# Design review: a minibinder for a putative thymidylate synthase

The target is a putative thymidylate synthase from Methanosphaera, and the sequence used may represent one domain of the protein.

Target sequence: MAKFIRTPTISKAWLTCVKKIMQEGNEVRDERGTLTRELENVVLEITNPNSNDIPECSPWHDDRLETYKKELLDPNNDQGFVYTYGNRLRKYFGNDQIEECIRKLNSCRESRRAIAITIDPIKDNEVDEIPCLQEIAFLIRGDGELHMTDFFRSNDCGGATFPNLFGLREVGYYVAHRTGTRLTCMTHHAMSLHIYEHDWDKCNDILHNY

Starting minibinder, 65 residues: VKKKDEENLLSYLAPAEIRMNSMSPDRRKKLRKRVRKVVADSAPVVASAKNPLIKELIEALLAED

Folding the sequences together gives this model.
């Protein structure tokens, strides 16, 4: 059952998702048998993504976030990871898809073709470790407003969801700067939004304090 | 040891911790082996690190289940 959630900030979106998963999530095992609480097809609309109202309870309130959020724009994957999103977006396919999005938007403000993908439909079907982020897309609308949409097949809301949203914001800021627009909305679609059992106590503690 | 060397090490350790949270036990074992190599190769940086996250992340990544 799909869910639509509208919040002003990234941090509020994350906290709302943690709350809904812990209160309404279904117990589902992942492909390796690990227990999760899960919501299917969550669409988050973040209407003021520019806020830095990061709560102290966030696992990513420090330099970890500042370091990680830059990874989505970094084309290099030279540290031994199977993949990075930045590499997939900007180098892996032999093309900088983010620069191509910028070019398309600058040549046609109304473009619906500013899309970047991370999944390799051939090679990723041969391996177990494939990107969770699948696609990023951009629209320019209104009075110079950049709207960014992303799709994740899988989101670990007790882990990577929070820092990934800030990493995506960095991509949105970069595109906005290069197109003379302002990032005013981030829409995030998670097909499976979940919290692993090993994070349930931590998430309950977070909800008790906020 | 330079501030940039600490930043380079953190640029590996932080993403590694993020990835670890959703890893199976087998993948965590492989990650710990790689982290031990990175730590060994960066021993002077680890020893002189002023950012407390460096040691905190290493401890978290190398913790046995």
């Amino acid at each position: 059952m799909a869910k639509f959630i509208r919040t002003p900030t990234i941090s509020k979106a994350w906290l709302t998702c943690v709350k809904k998963i812990m209160q309404e999530g279904n117990e589902v095992r992942d492909e390796r048998g690990t227990l999760t609480r899960e919501l299917e097809n969550v669409v988050l609309e973040i209407t003021n993504p520019n806020s830095n109202d990061i709560p102290e309870c966030s696992p990513w309130h420090d330099d970890r976030l500042e370091t990680y959020k830059k990874e989505l724009l970094d084309p290099n994957n030279d540290q031994g990871f199977v993949y990075t999103y930045g590499n997939r977006l900007r180098k892996y396919f032999g093309n900088d898809q983010i620069e191509e999005c910028i070019r398309k938007l600058n040549s046609c403000r109304e473009s619906r073709r500013a899309i970047a993908i991370t999944i390799d439909p051939i090679k990723d079907n041969e391996v177990d470790e494939i990107p969770c982020l699948q696609e990023i897309a951009f629209l320019i609308r209104g009075d110079g407003e950049l709207h960014m949409t992303d799709f994740f097949r899988s989101n670990d809301c007790g882990g990577a969801t929070f820092p990934n949203l800030f990493g995506l914001r960095e991509v949105g800021y970069y595109v906005a700067h290069r197109t003379g627009t302002r990032l005013t909305c981030m829409t995030h679609h998670a097909m499976s939004l979940h919290i692993y059992e090993h994070d349930w106590d931590k998430c309950n503690d977070i909800l008790h304090n906020y | 040891v330079k501030k940039k060397d600490e930043e380079n090490l953190l640029s590996y350790l932080a993403p590694a911790e993020i990835r670890m949270n959703s890893m199976s036990p087998d993948r965590r074992k492989k990650l710990r082996k790689r982290v031990r190599k990175v730590v060994a190769d960066s021993a002077p940086v680890v020893a002189s690190a002023k950012n407390p996250l460096i040691k905190e992340l290493i401890e978290a990544l190398l913790a046995e289940d």

The site on the target combines aromatic and nonpolar residues (W60, Y68, F81, A160 and P163) with acidic ones (including E71, D74, D156 and D199) and the arginines R32 and R64. The binder meets it mainly through helix 1, with smaller contributions from helices 2 and 3 and the loops.

All structures and outcomes here come from computational prediction, and none has been checked by experiment. Each variant is made from, and compared with, the best design up to that point, called the parent.

## 1. N21Q+R27A+L57M

The N21Q+R27A+L57M variant is expected to be a much weaker binder and is set aside. In the parent, N21 on helix 1 hydrogen bonds to target D156, H198 and D199. The longer glutamine loses these bonds and lies against target W60 and G159 instead.

Binder A27 only grazes target E129, M57 settles against target R64, and binder S11 and S22 lose their contacts with target Q79 and Y196. The broken N21 network is a plausible cause, but the three mutations are not separated here.

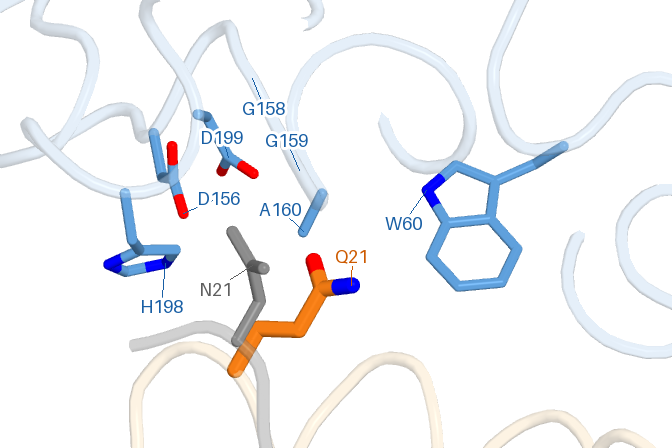
N21Q near target W60, D156, H198 and D199, with the old side chain in gray, the new one in orange and target residues in blue. These views use one predicted model apiece and draw its polar contacts as dashes; a bond that most other predictions lack is treated as absent in the text.

## 2. N21S

With N21S alone, predicted binding is reduced, so N21 stays. Serine barely reaches target D156 and G159 and keeps none of the asparagine's hydrogen bonds. New bonds from binder E17 to target W60 and from binder S22 to target D156 do not make up the difference. A short hydroxyl side chain seems unable to replace an amide that spans several polar partners.

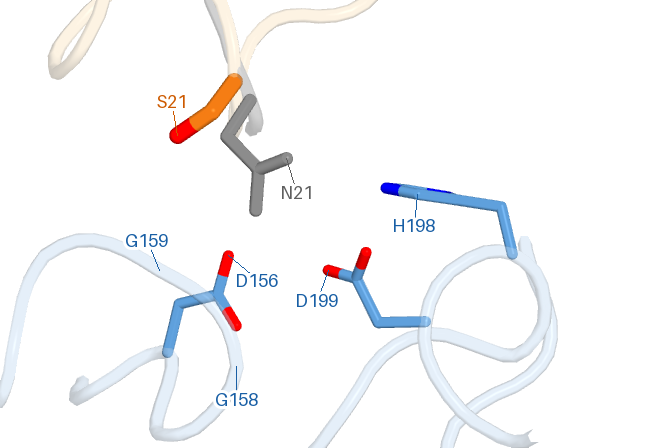
N21S beside target D156, G159, H198 and D199.

## 3. R27Q

R27Q gives a better predicted binder and is carried forward. The arginine on helix 2 rests against target E129, but it also puts a positive charge close to target R32. Neutral glutamine gives up the E129 contact and only brushes that target arginine, so relief of charge repulsion is the likely benefit. Binder N21 also picks up contact with target G159.

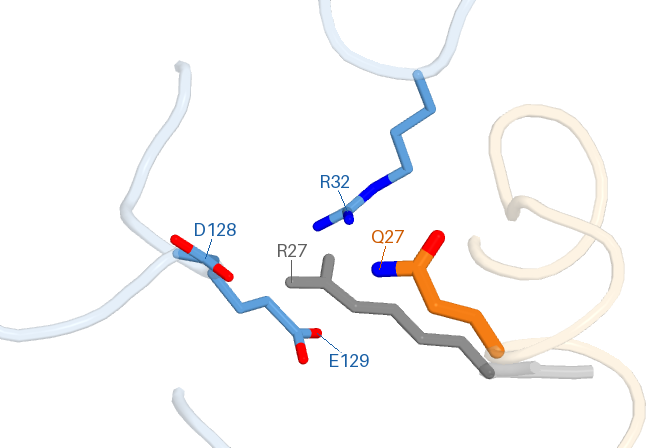
R27Q with target R32, D128 and E129.

## 4. I18V+N21D+Q27I

Combining I18V+N21D+Q27I is predicted to be severely damaging, and the parent is retained. The variant cannot be placed reliably on the target, so its contacts are unknown. In the parent, I18 sits among target W60, Y68, A160 and P163, while Q27 is peripheral. Aspartate at binder position 21 would lose the amide's hydrogen bond donor and bring negative charge to target D156 and D199. That is a reasonable suspect, though no mutation is isolated.

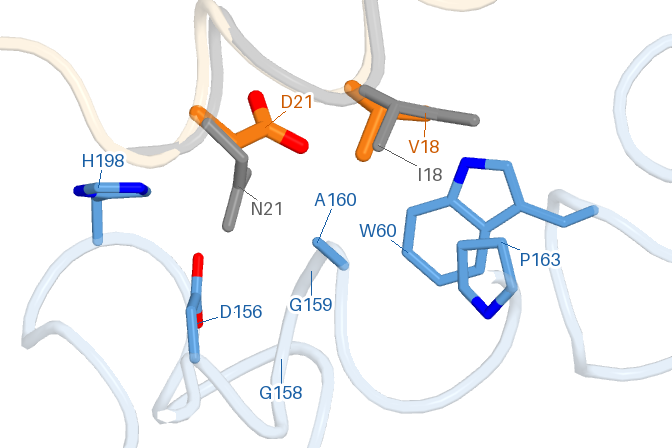
N21D and I18V, overlaid on the parent's pose, with target W60, D156, A160, P163 and H198.

## 5. L10I+A14K+N21V

Predicted binding is greatly reduced by L10I+A14K+N21V, and none of these mutations is kept. Again, no dependable bound arrangement emerges. In the parent, L10 touches target D63 and T67, and A14 touches target R64 and T67. Lysine at binder position 14 could crowd or repel target R64, and valine cannot make the side-chain hydrogen bonds of binder N21. Either or both may contribute.

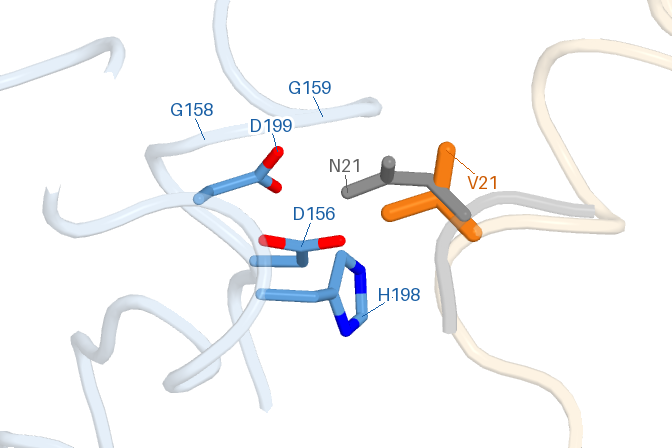
N21V, overlaid on the parent's pose, near target D156, H198 and D199.

## 6. R19K

The modelled interaction gets weaker with R19K, so arginine remains. On helix 1, R19 forms a salt bridge with target E71, lies against target F81 and hydrogen bonds to the backbone of target Y83. Lysine keeps only the salt bridge, although binder S22 gains contact with target D156. The broad, flat guanidinium group appears to offer something that positive charge alone does not.

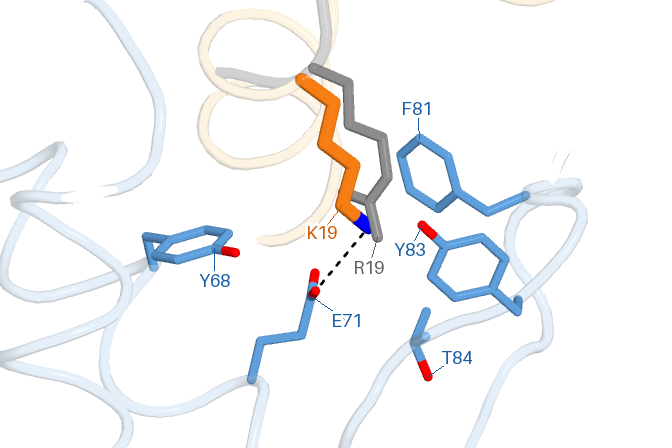
R19K among target Y68, E71, F81, Y83 and T84.

## 7. A60E

A60E makes a poorer predicted binder and is dropped. The alanine, on helix 3, has no persistent contact with the target, and glutamate only skims target R64 without forming a salt bridge. Elsewhere, binder P15 gains contact with target E71, and binder N21 loses contact with target G159. These small shifts do not explain the result.

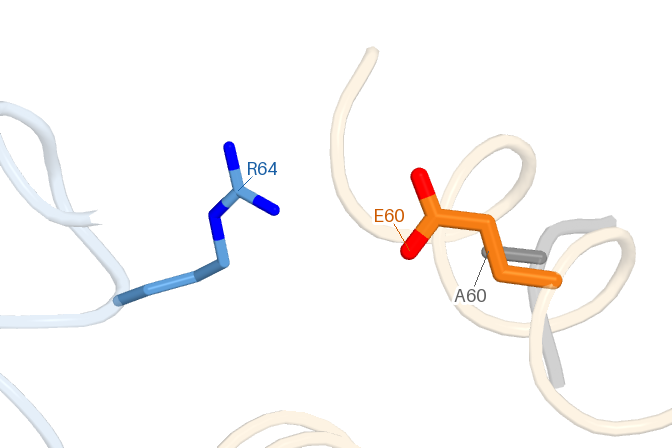
A60E with target R64.

## 8. I18L

I18L is predicted to be highly damaging, and the parent stands. Isoleucine fits the hydrophobic pocket formed by target W60, Y68, A160 and P163, whereas leucine keeps only Y68 and A160. Binder A14 gains contact with target Y68, but binder N21 loses target G159. Since the two side chains are the same size, the difference probably comes from shape: isoleucine branches next to the backbone, and leucine one carbon farther out.

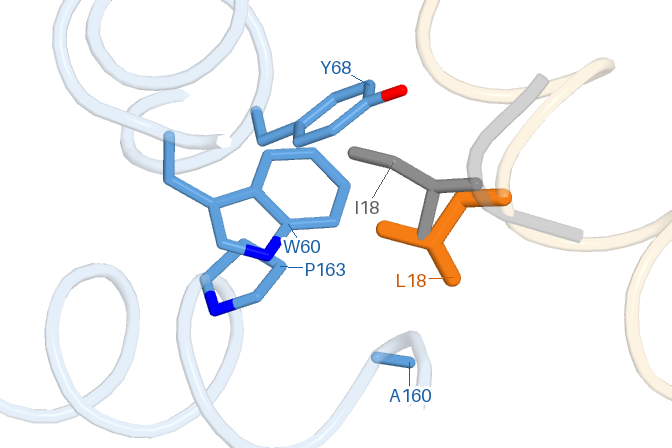
I18L among target W60, Y68, A160 and P163.

## 9. P15R

With P15R, predicted binding is improved, and the mutation joins R27Q in the parent. Proline on helix 1 rests against target Y68 and F81. Arginine gives up Y68 but keeps F81, adds salt bridges to target E71 and D74, and hydrogen bonds to target Q79. Its long stem and charged tip seem well matched to an aromatic surface bordered by acids, outweighing the lost contacts of binder A14 with target T67 and binder N21 with target G159.

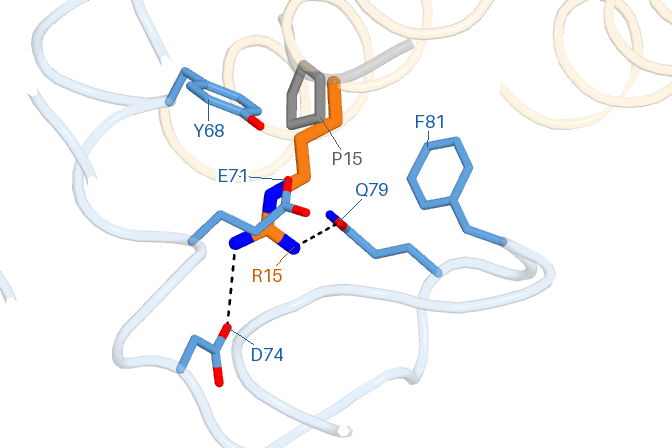
P15R with target Y68, E71, D74, Q79 and F81.

## 10. S24D+E56G+L57G

The S24D+E56G+L57G variant is expected to be a weaker binder and is not adopted. Binder S24, in the loop after helix 1, already touches target R32, and aspartate adds a salt bridge to it. On helix 3, E56 has no lasting target contact and L57 only grazes target R64, so little is lost directly. Adjacent glycines may destabilize that helix, but their effect cannot be separated from that of S24D.

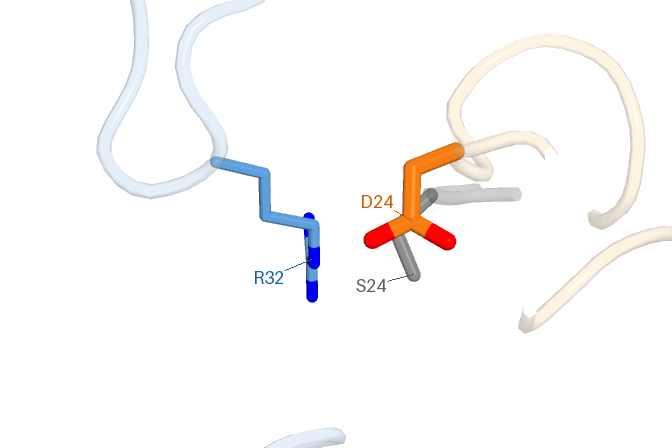
S24D next to target R32.

## 11. I18V

On its own, I18V leaves predicted binding essentially unchanged, and the parent keeps isoleucine. Valine retains contact with target W60, Y68 and A160, losing only P163. Set beside I18L, this suggests that branching next to the backbone and contact with target W60 matter more than reaching P163. It also makes I18V an unlikely sole cause of the drop in variant 4.

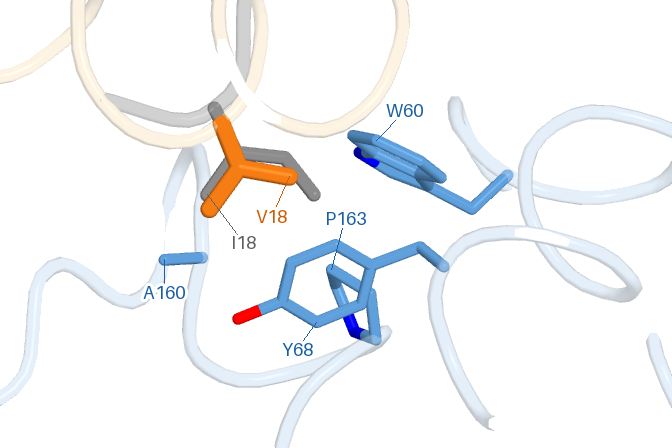
I18V among target W60, Y68, A160 and P163.

## 12. D26E

D26E is predicted to be tolerated, with no clear gain, and is not carried forward. Neither side chain at this helix 2 position makes a sustained contact with the target. Lengthening the residue while preserving its charge apparently matters little here.

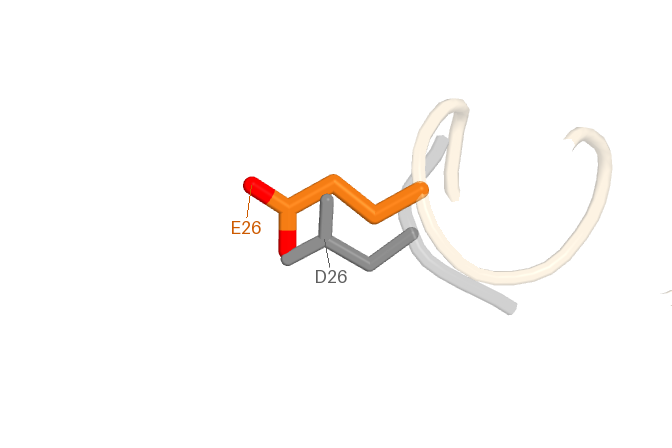
D26E, with no target residue near enough to be drawn.

## 13. L10F

The modelled interaction stays about the same with L10F, so leucine remains. In this parent, L10 on helix 1 only brushes target D63 and T67, while phenylalanine lies against both and against target R64. Binder N8 and R34 also gain hydrogen bonds to target Q79. The added contacts bring no clear benefit, perhaps because this polar patch offers little to an aromatic ring.

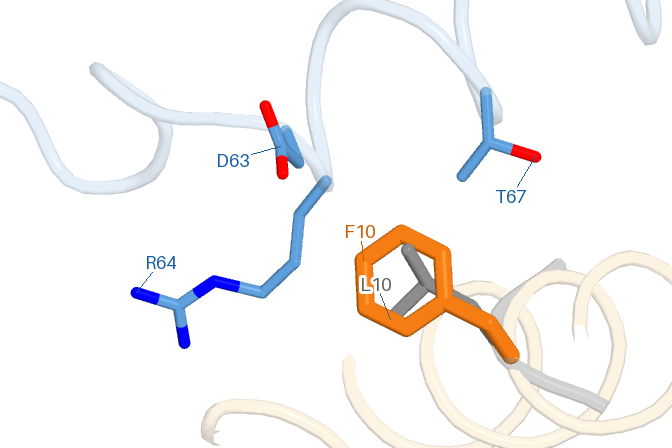
L10F beside target D63, R64 and T67.

## 14. S11Q+A14V+S24Y

Together, S11Q+A14V+S24Y are predicted to be advantageous, and all three enter the parent. Where binder S11 barely reaches target T67 and Q79, glutamine extends to hydrogen bond with target D74. Binder V14 trades alanine's contact with target R64 for target W60, T67 and Y68, extending the hydrophobic surface next to binder I18. In the loop, Y24 spreads beyond serine's contact with target R32 to cover target D30 and E31, hydrogen bonding to the latter.

Hydrogen bonds also form from the backbone of binder N8 to target Q79, and from binder R15 to the backbone of target N76. Binder R19 loses its salt bridge to target E71, and binder A16 and L53 lose contact with target F81 and D62, respectively. Each mutation could help, but the gain can be assigned only to the set.

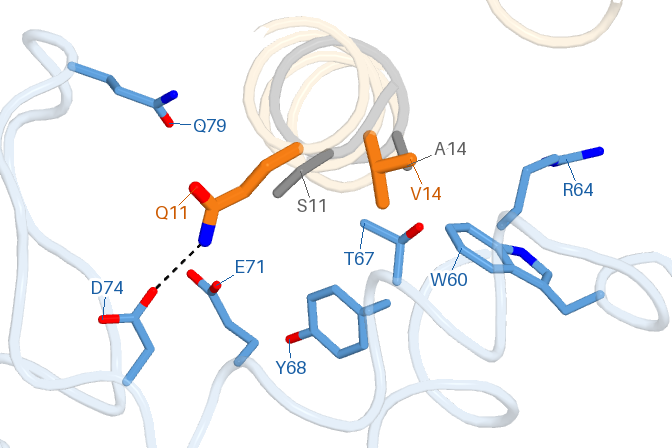
A14V and S11Q with target W60, R64, T67, Y68, D74 and Q79.

## 15. R15L

R15L yields a poorer predicted binder, so arginine is retained. Leucine still touches target F81 but loses the salt bridges to target E71 and D74 and the hydrogen bonds to target N76 and Q79. Binder R19 also shifts, leaving target F81 to lie against target Y83 and pair with target E129. Both proline and leucine reach F81 yet fare worse than arginine, which points to its polar contacts as the advantage.

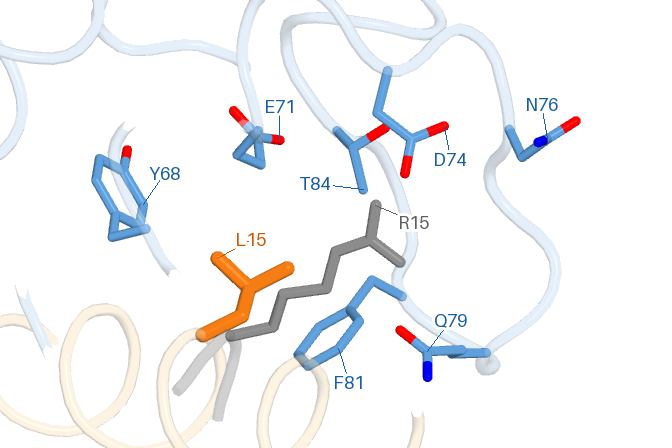
R15L with target E71, D74, N76, Q79 and F81.

## 16. D26E

When D26E is made in the current parent, predicted binding is again about unchanged, and aspartate stays. Binder D26 now forms a salt bridge with target R32, which glutamate preserves. Either acid seems able to reach this flexible partner.

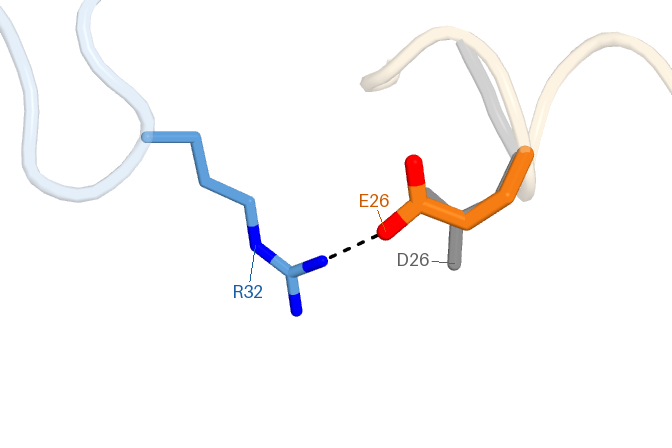
D26E beside target R32.

## The final design and what the target wants

The best design is variant 14, which carries S11Q+A14V+P15R+S24Y+R27Q. It is expected to be a much stronger binder than the starting design, and its interface is predicted with confidence.

Final sequence: VKKKDEENLLQYLVRAEIRMNSMYPDQRKKLRKRVRKVVADSAPVVASAKNPLIKELIEALLAED

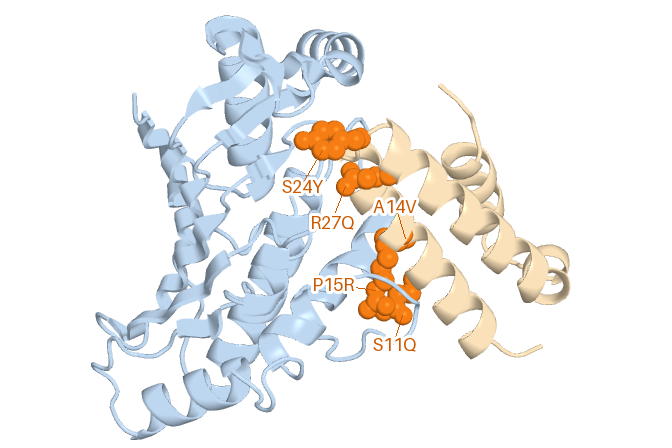
The whole final complex, with the target in pale blue, the binder in pale orange and side chains that differ from the start as orange spheres.

The predictions favor an interface carried by binder helix 1. Position 21 does best as asparagine, bonded to target D156, H198 and D199. Every variant that replaces it fares worse, although only serine is tested alone. Position 18 suits isoleucine or valine in the pocket beside target W60 and Y68. Arginine is preferred at position 15, facing target E71 and D74, and at position 19, against target F81 and the Y83 backbone.

Around this core, the predictions favor binder Q11, V14 and Y24 as a group, and glutamine over arginine at position 27, near target R32. They tolerate phenylalanine at position 10 and either acid at position 26. They argue against leucine at 15 or 18, lysine at 19 and glutamate at 60, and less certainly against an acid at 21 or paired glycines in helix 3.